The target is a secreted protein from Actinomycetes, possibly a single domain of it.

Target sequence: MRYLSIPFAVLAAGACLSFATPAGATSTPVSAPAAVDGYQVVTLPNANVPNFQRRTVTCPAGKRVIGGGAEAQGNEAILVGSFPTPSGNGWIGLGRQTGNSTVGISVFAICANA

Starting nanobody, numbered sequentially rather than by an antibody scheme: EVQLVESGGGLVQAGDSLRLSCTASGRLPSNYLLAWFRQAPGKEREFVSVILVSRGITDYADSVRGRFSISADSAKNTVYLQMNSLKPEDTAVYYCAVIDFRNPSDGPLQDAMEHWGQGTQVTVSS

Co-folded model of the target and the binder:
């Protein structure tokens, strides 16, 4: 929906009526932002792994990573690392929690066509 | 090439303390994990402790938590394992191993390690 447009211009819309409209009310203002070609977020959902064991999510074939992140969940959990794979096509996350040999880790990568 | 040399093993009595050292030489990455593993006769090698040397973040196997402490001296490229309140069950060959922090391997830590030391024997008599 956004661009901004408009809504339901609907409404009516717009316009309210004032329904009688303001001058210059073209419904454009916002063209969609230029998309990053092939933009896609891929996620490795939370799962328990041993402390310090890496979890890696990989972009689909033909794409490269342009961003990413990870989350560590658990008792006083810390995110030990969050960084792209050396090949540039994925994201790595790892963490540790206190008092347990495993930690919940999720990882996501933001991918785009190379 | 990275080489790791463990030292400090020996024969001690139950209740004693011992400090192992793992000294690294060669071209080490700027940031790495160093872990200690141990293998008793007839048993599989098991995880003992790990440190991320750049930040001092550590973990321990439950069987040694509270008794063992891992620390790093970056100026000497050496990681220590202080082992207190030793028990006969701690008898094993102790190995240090390292992996570049950025290495993409995501299996169990033991299987991901890039370089291993030769091992040092620790024997705890009752």
């Amino acid at each position: 929906m956004r661009y901004l447009s408009i809504p339901f211009a609907v409404l009516a819309a717009g316009a309210c009526l004032s329904f009688a409209t303001p001058a210059g009310a073209t419904s454009t203002p916002v063209s969609a932002p230029a998309a990053v070609d092939g933009y896609q977020v891929v996620t490795l959902p939370n799962a328990n792994v041993p402390n310090f064991q890496r979890r890696t999510v990989t972009c689909p074939a033909g794409k490269r990573v342009i961003g990413g992140g990870a989350e560590a969940q658990g008792n006083e959990a810390i995110l030990v690392g969050s960084f792209p794979t050396p090949s540039g096509n994925g994201w790595i996350g790892l963490g540790r929690q206190t008092g347990n040999s495993t930690v919940g880790i999720s990882v996501f990568a933001i991918c785009a066509n190379a | 090439e990275v080489q790791l040399v463990e030292s400090g093993g020996g024969l001690v009595q139950a209740g004693d303390s011992l400090r192992l050292s793992c000294t690294a030489s060669g071209r080490l990455p700027s940031n790495y994990l160093l872990a200690w593993f141990r293998q008793a006769p007839g048993k599989e090698r098991e995880f003992v402790s790990v440190i991320l040397v750049s930040r001092g973040i550590t973990d321990y196997a439950d069987s040694v938590r509270g008794r063992f402490s891992i620390s790093a001296d970056s100026a000497k490229n050496t990681v220590y394992l202080q082992m207190n309140s030793l028990k006969p069950e701690d008898t094993a060959v102790y190995y240090c191993a390292v992996i570049d922090f950025r290495n993409p391997s995501d299996g169990p830590l033991q299987d991901a390690m890039e370089h291993w030391g030769q091992g040092t024997q620790v024997t705890v008599s009752s």

None of these binders has been made or tested; all structures and binding effects are predictions.

## Variant 1

Problem: Evaluate L109->F in the binder's CDR3 loop: is the predicted binder better, worse or equivalent?

Solution: Worse. L109 only grazes target F52, Q53 and R54, and the larger ring grazes just Q53 and R54. Such faint contacts hardly explain the decline. The starting design remains the reference, the best so far, on which each variant is built and against which it is judged.

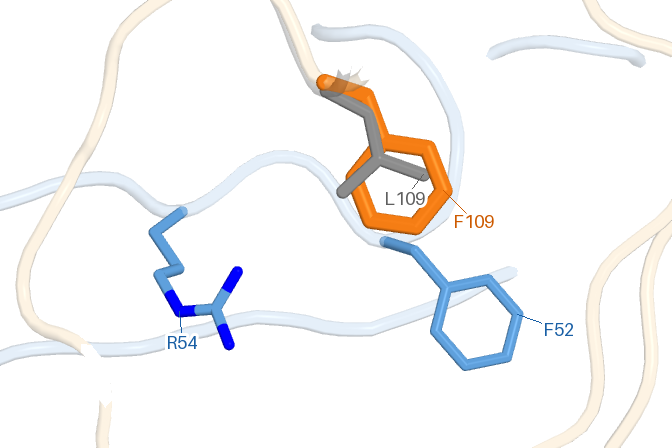
L109->F beside target F52 and R54, with the old side chain gray, the new one orange and target residues blue. Here and below, any dashes link polar atoms that lie close in one sampled model; a bond that most other predictions lack is treated as absent in the text.

## Variant 2

Problem: Do L52->A in CDR2 and I99->V and S105->N in CDR3 bring about stronger predicted binding than the reference's?

Solution: Yes, stronger binding is predicted. Binder position 52 still brushes target F52 and V80, and 99 still brushes target R54, but N105 gains a backbone hydrogen bond to R54. Binder D106 now packs against target R55 and T56, while binder F101 loses its bond to R54 and its packing on V80. No change can be credited alone, and all three carry forward.

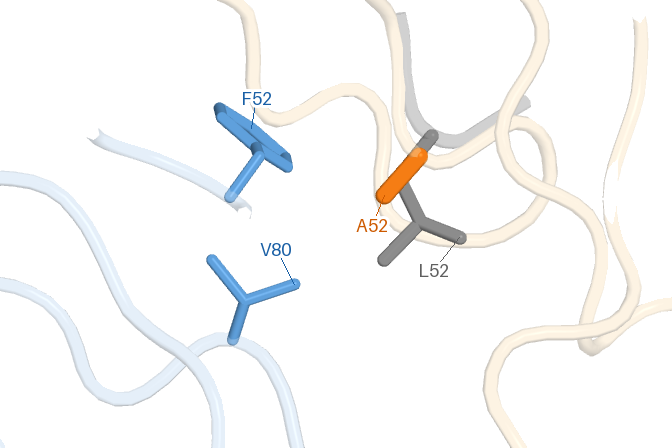
L52->A beside target F52 and V80.

## Variant 3

Problem: Is the variant with A52->N in CDR2 and D100->Y in CDR3 predicted to bind better than, worse than or the same as the reference?

Solution: Far worse. In the reference, A52 lightly touches target F52 and V80, and the D100 backbone bonds to target R54. Both replacements are larger and may crowd the interface, but the variant has no reliable binding pose to confirm this.

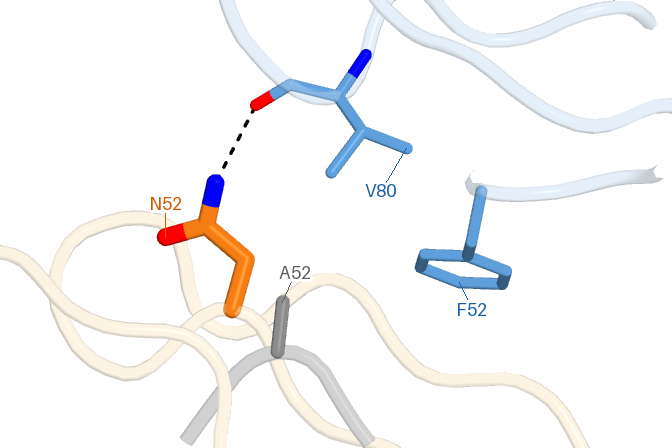
A52->N beside target F52 and V80.

## Variant 4

Problem: Does predicted binding survive N105->D in CDR3 intact?

Solution: Yes, essentially intact. Both residues make a backbone hydrogen bond to target R54, and the added negative charge forms no salt bridge with that arginine. Their similar shapes probably let the loop sit as before. The reference keeps N105.

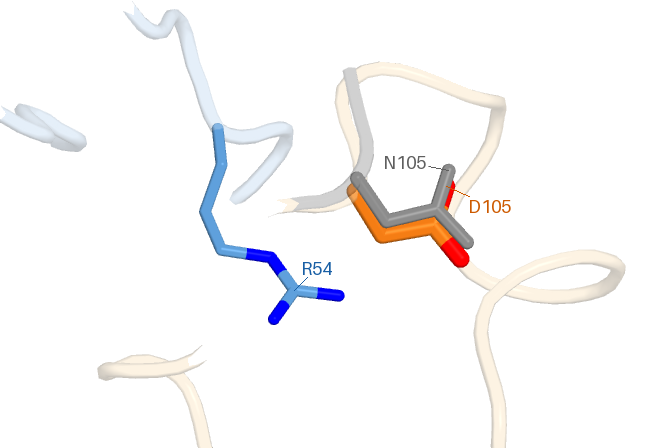
N105->D beside target R54.

## Variant 5

Problem: Evaluate L33->V in CDR1: is the modelled binder better, worse or equivalent?

Solution: Better. L33 packs against target F52 and L94, whereas the shorter valine just reaches F52. Binder F101 leaves target L94 for V80 and G81 and regains its backbone bond to R54. Binder N105 loses its own R54 bond, and D106 its packing on target R55. The smaller residue may let CDR3 settle more favorably. V33 carries forward.

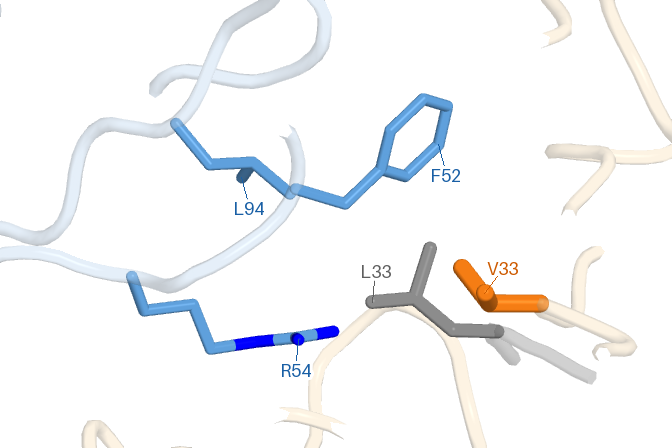
L33->V among target F52, R54 and L94.

## Variant 6

Problem: Does F101->V in CDR3 bring about stronger computed binding than the reference's?

Solution: Yes, computed binding strengthens. F101 lies against target V80, G81 and F83, with a backbone bond to R54. Valine gives up that bond and packs against R54, F83 and L94. Binder V33 now rests on target F52, and binder P104 trades target P86 for T56 and I92. A compact, branched side chain appears to fit these largely hydrophobic strands better. V101 joins the reference.

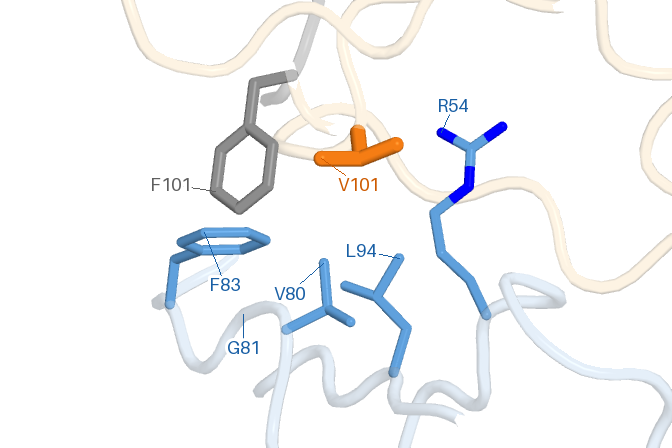
F101->V among target R54, V80, G81, F83 and L94.

## Variant 7

Problem: With T58->V in CDR2 and D106->E in CDR3, is predicted binding better, worse or the same?

Solution: Far worse. V58 loses threonine's backbone bond to target R96. Binder D106 packs along target R54, R55 and T56 and hydrogen-bonds to both the backbone and side chain of T56. Glutamate keeps the charge but, being longer, seems to overshoot: the R54 packing and the bond to the T56 side chain disappear. Either change could be responsible.

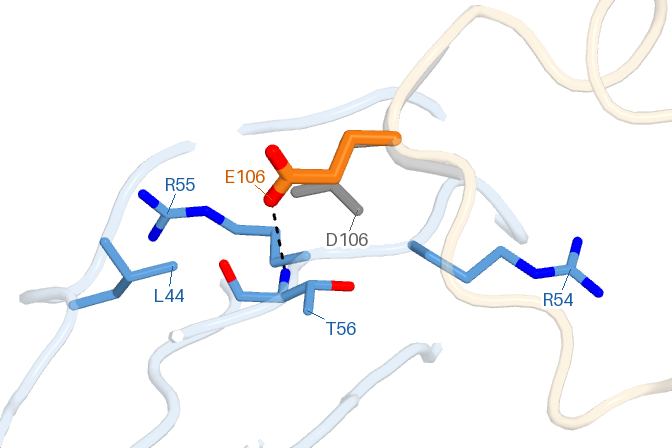
D106->E among target L44, R54, R55 and T56.

## Variant 8

Problem: Does modelled binding survive D106->G in CDR3 intact?

Solution: No, it is predicted to weaken sharply. Glycine keeps the backbone bond to target Q53 but loses aspartate's packing and its bonds to T56. New backbone bonds from binder V101 and P104 do not compensate. This isolated change points to the D106 side chain as an anchor, though glycine may also loosen the loop.

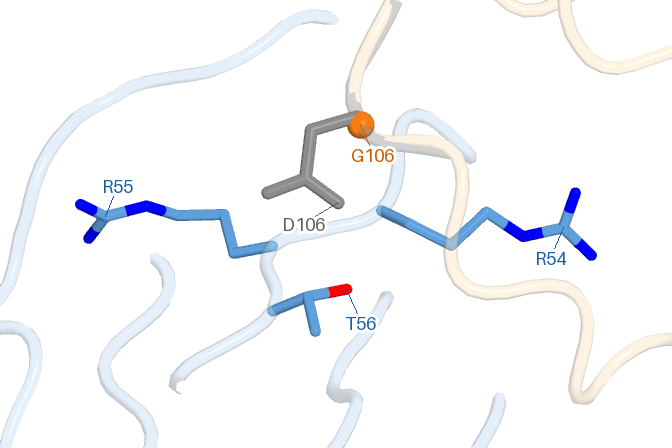
D106->G beside target R54, R55 and T56.

## Variant 9

Problem: Evaluate V101->A, N105->E and D106->P, all in CDR3: is the predicted binder better, worse or equivalent?

Solution: Far worse. A101 still packs against target F83, but no longer against R54 or L94. E105 loses the backbone bond to target R54, and P106 retains only the one to Q53. Removing the aspartate is a likely contributor, although the effects cannot be separated.

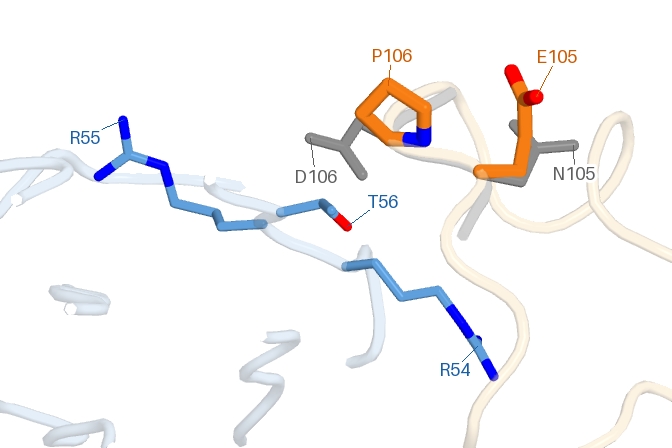
D106->P and N105->E beside target R54, R55 and T56.

## Variant 10

Problem: Do R102->K, D106->Y and L109->Y in CDR3 yield stronger predicted binding than the reference's?

Solution: No, predicted binding weakens greatly, and no dependable pose emerges. In the reference, R102 lies against target F83, D106 grips target T56, and L109 skims target F52. A bulky tyrosine is unlikely to reproduce aspartate's close polar fit, but the other changes may also matter.

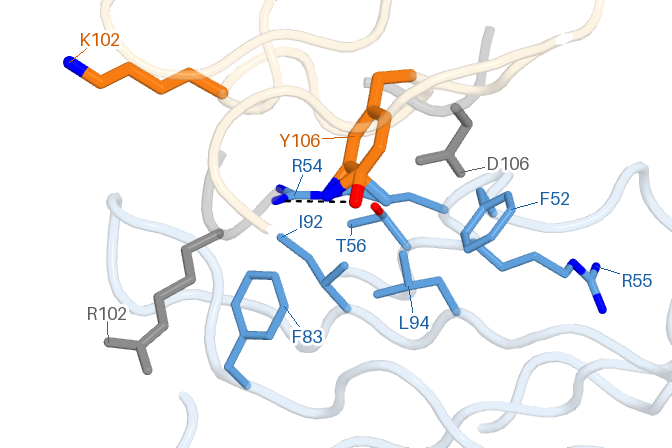
D106->Y and R102->K among target F52, R54, R55, T56, F83, I92 and L94.

## Variant 11

Problem: Is the variant with N105->F and A112->V in CDR3 expected to bind better, worse or the same?

Solution: Far worse. Position 105 keeps its backbone bond to target R54, which 112 still only brushes. Elsewhere, binder V101 swaps its R54 packing for a backbone bond, and P104 slips from target T56 and I92 to P86. The added bulk of either change may displace the loop.

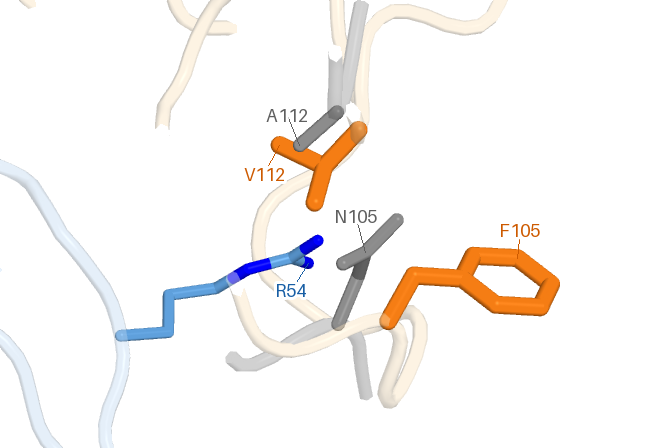
N105->F and A112->V beside target R54.

## Variant 12

Problem: Does computed binding survive V99->I and P104->S in CDR3 intact?

Solution: No, it is computed to weaken. Proline's ring packs against target T56, T85 and I92, while serine offers a backbone bond to R54 instead. Position 99 loses its faint R54 contact, and binder D100 its R54 bond. A new salt bridge from binder D106 to R54 is not enough to compensate. Lost proline packing is a plausible cause, though not an isolated one.

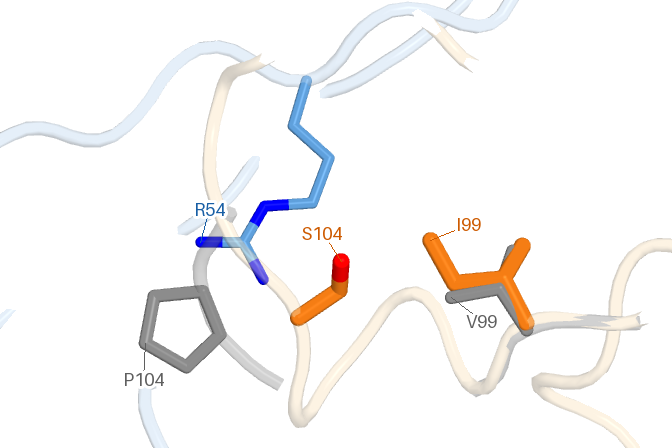
P104->S and V99->I beside target R54, with the old binder laid onto the new pose.

## Variant 13

Problem: Evaluate I51->R and T58->V in CDR2 with L109->D in CDR3: is the modelled binder better, worse or equivalent?

Solution: Far worse. In the reference, I51 and L109 graze target F52, and the T58 backbone bonds to target R96. The variant cannot be placed confidently on the target. Replacing hydrophobic residues with charged ones may disturb the binder's own packing, but the contacts leave the cause open.

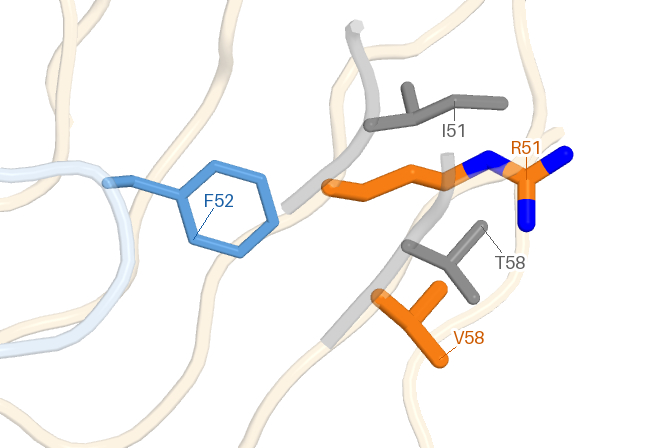
T58->V and I51->R near target F52.

## Variant 14

Problem: Do D59->L in CDR2 and P104->R and L109->I in CDR3 bring about stronger predicted binding?

Solution: No, predicted binding falls steeply, leaving no trustworthy pose. Leucine cannot supply D59's hydrogen bond to target N51, and a long, charged arginine seems ill suited to P104's place against target T56, T85 and I92. The change at 109, which skims target F52, is chemically milder, but blame cannot be assigned.

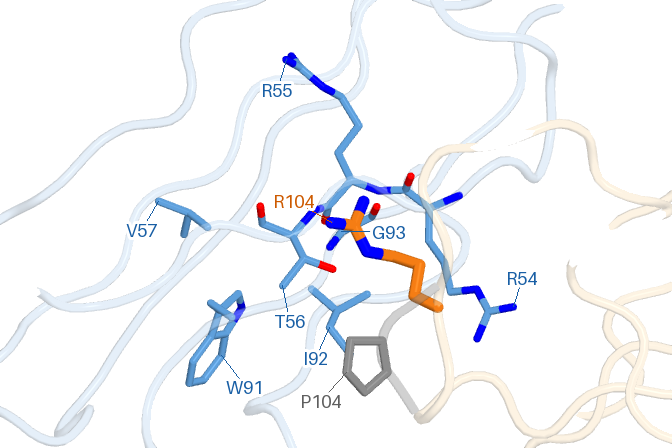
P104->R among target R54, R55, T56, V57, W91, I92 and G93, with the variant laid onto the earlier design's pose.

## Variant 15

Problem: With binder R55->S in CDR2 and N105->S and P108->M in CDR3, is expected binding better, worse or the same?

Solution: Far worse. In the reference, binder R55 hydrogen-bonds to the backbone of target L79 and V80, N105 bonds to target R54, and P108 brushes target Q53. Serine probably lacks arginine's reach, and losing proline may relax CDR3, but the variant's pose is too uncertain to tell.

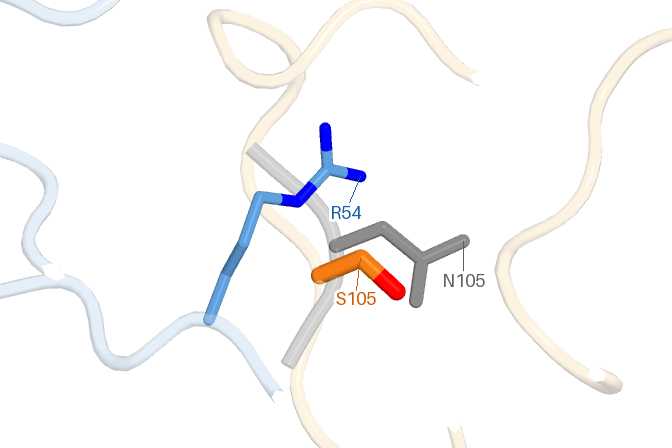
N105->S beside target R54.

## Variant 16

Problem: Does predicted binding survive D59->T in CDR2 intact?

Solution: No, it is predicted to weaken severely. D59 hydrogen-bonds to target N51 and packs against N51 and F52, and this change alone leaves no reliable pose. Threonine is polar but neutral and branched, which suggests that this target loop needs aspartate's reach, shape or charge.

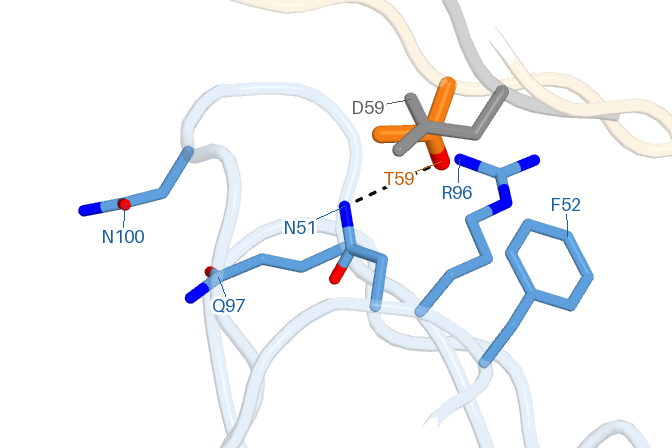
D59->T among target N51, F52, R96, Q97 and N100.

## Variant 17

Problem: Evaluate R102->A and P104->F in CDR3: is the computed binder better, worse or equivalent?

Solution: Far worse, with no convincing placement on the target. Alanine removes the long side chain that lies against target F83. Phenylalanine, although hydrophobic, may be too large for proline's site at target T56, T85 and I92. Either could account for the loss.

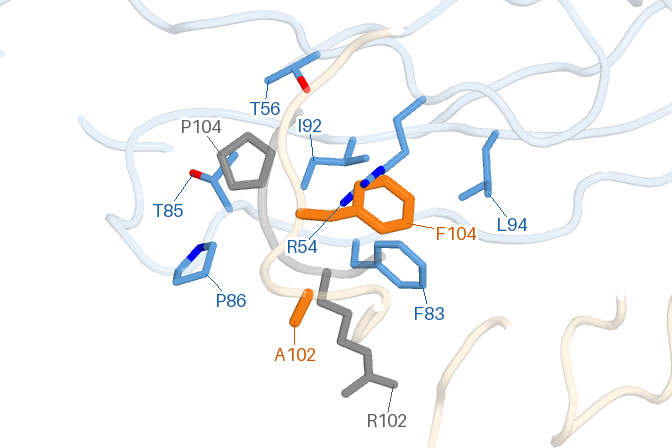
P104->F and R102->A among target R54, T56, F83, T85, P86, I92 and L94, with the variant laid onto the earlier design's pose.

## Variant 18

Problem: Do G107->S and E114->D in CDR3 produce stronger modelled binding than the reference's?

Solution: Yes, stronger binding is predicted. Position 107 lightly touches target Q53 before and after, and 114 has no steady target contact in either form. These contacts do not explain the gain, though serine might stiffen the loop. Both changes carry forward.

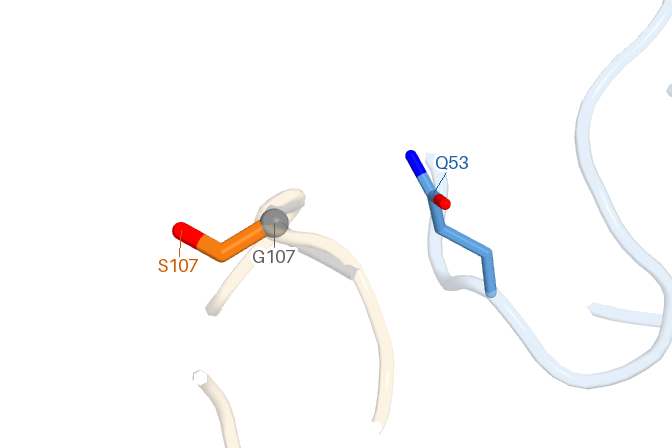
G107->S beside target Q53.

## Variant 19

Problem: Is the variant with N103->Q in CDR3 predicted to bind better, worse or the same?

Solution: About the same. Both amides leave the backbone bond to target R54 in place. The longer glutamine also packs against target P86, but the extra contact brings no clear benefit, and the reference keeps N103.

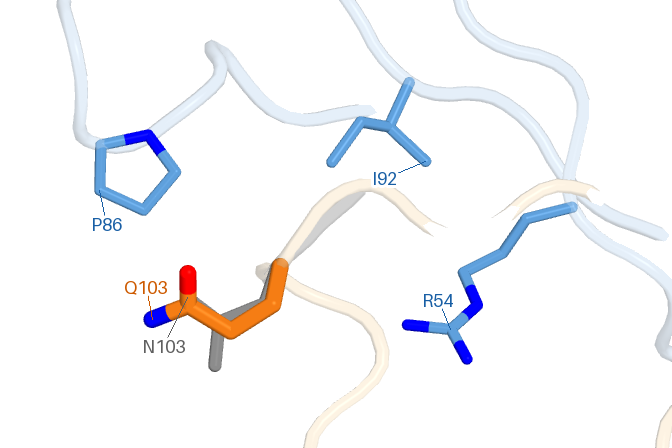
N103->Q beside target R54, P86 and I92.

## What the predictions favor

The best design is variant 18, which is predicted to bind far better than the start. It carries L33->V, L52->A, I99->V, F101->V, S105->N, G107->S and E114->D.

Final sequence: EVQLVESGGGLVQAGDSLRLSCTASGRLPSNYVLAWFRQAPGKEREFVSVIAVSRGITDYADSVRGRFSISADSAKNTVYLQMNSLKPEDTAVYYCAVVDVRNPNDSPLQDAMDHWGQGTQVTVSS

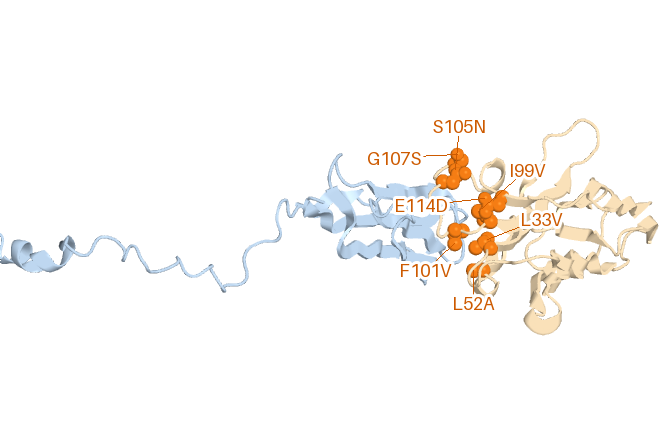
The final complex, with the target pale blue, the binder pale orange and side chains that differ from the start as orange spheres.

The predictions favor a CDR3 that holds target R54 through backbone hydrogen bonds, made by binder D100, N103, N105 and A112. Close relatives are tolerated at 103 and 105. Position 106 wants aspartate, whose short polar side chain bonds to target T56. Compact nonpolar residues suit the neighboring surface: binder V101 against target R54, F83 and L94, and binder P104 against target T56, T85 and I92. The long side chain of binder R102 also covers F83.

Outside CDR3, the favored binder has aspartate at 59 to meet target N51, and valines at 33 and 50 against target F52. Binder R55 reaches the backbone of target L79 and V80, binder I57 packs against target I78, V80 and R96, and the binder's T58 backbone bonds to R96.

The clearest changes to avoid are replacements of binder D59 or D106, where single changes sharply weaken predicted binding. Replacing P104, T58 or R55 in the binder, or placing aromatic bulk at 100 or 105, also looks unfavorable, although that evidence comes only from combined changes.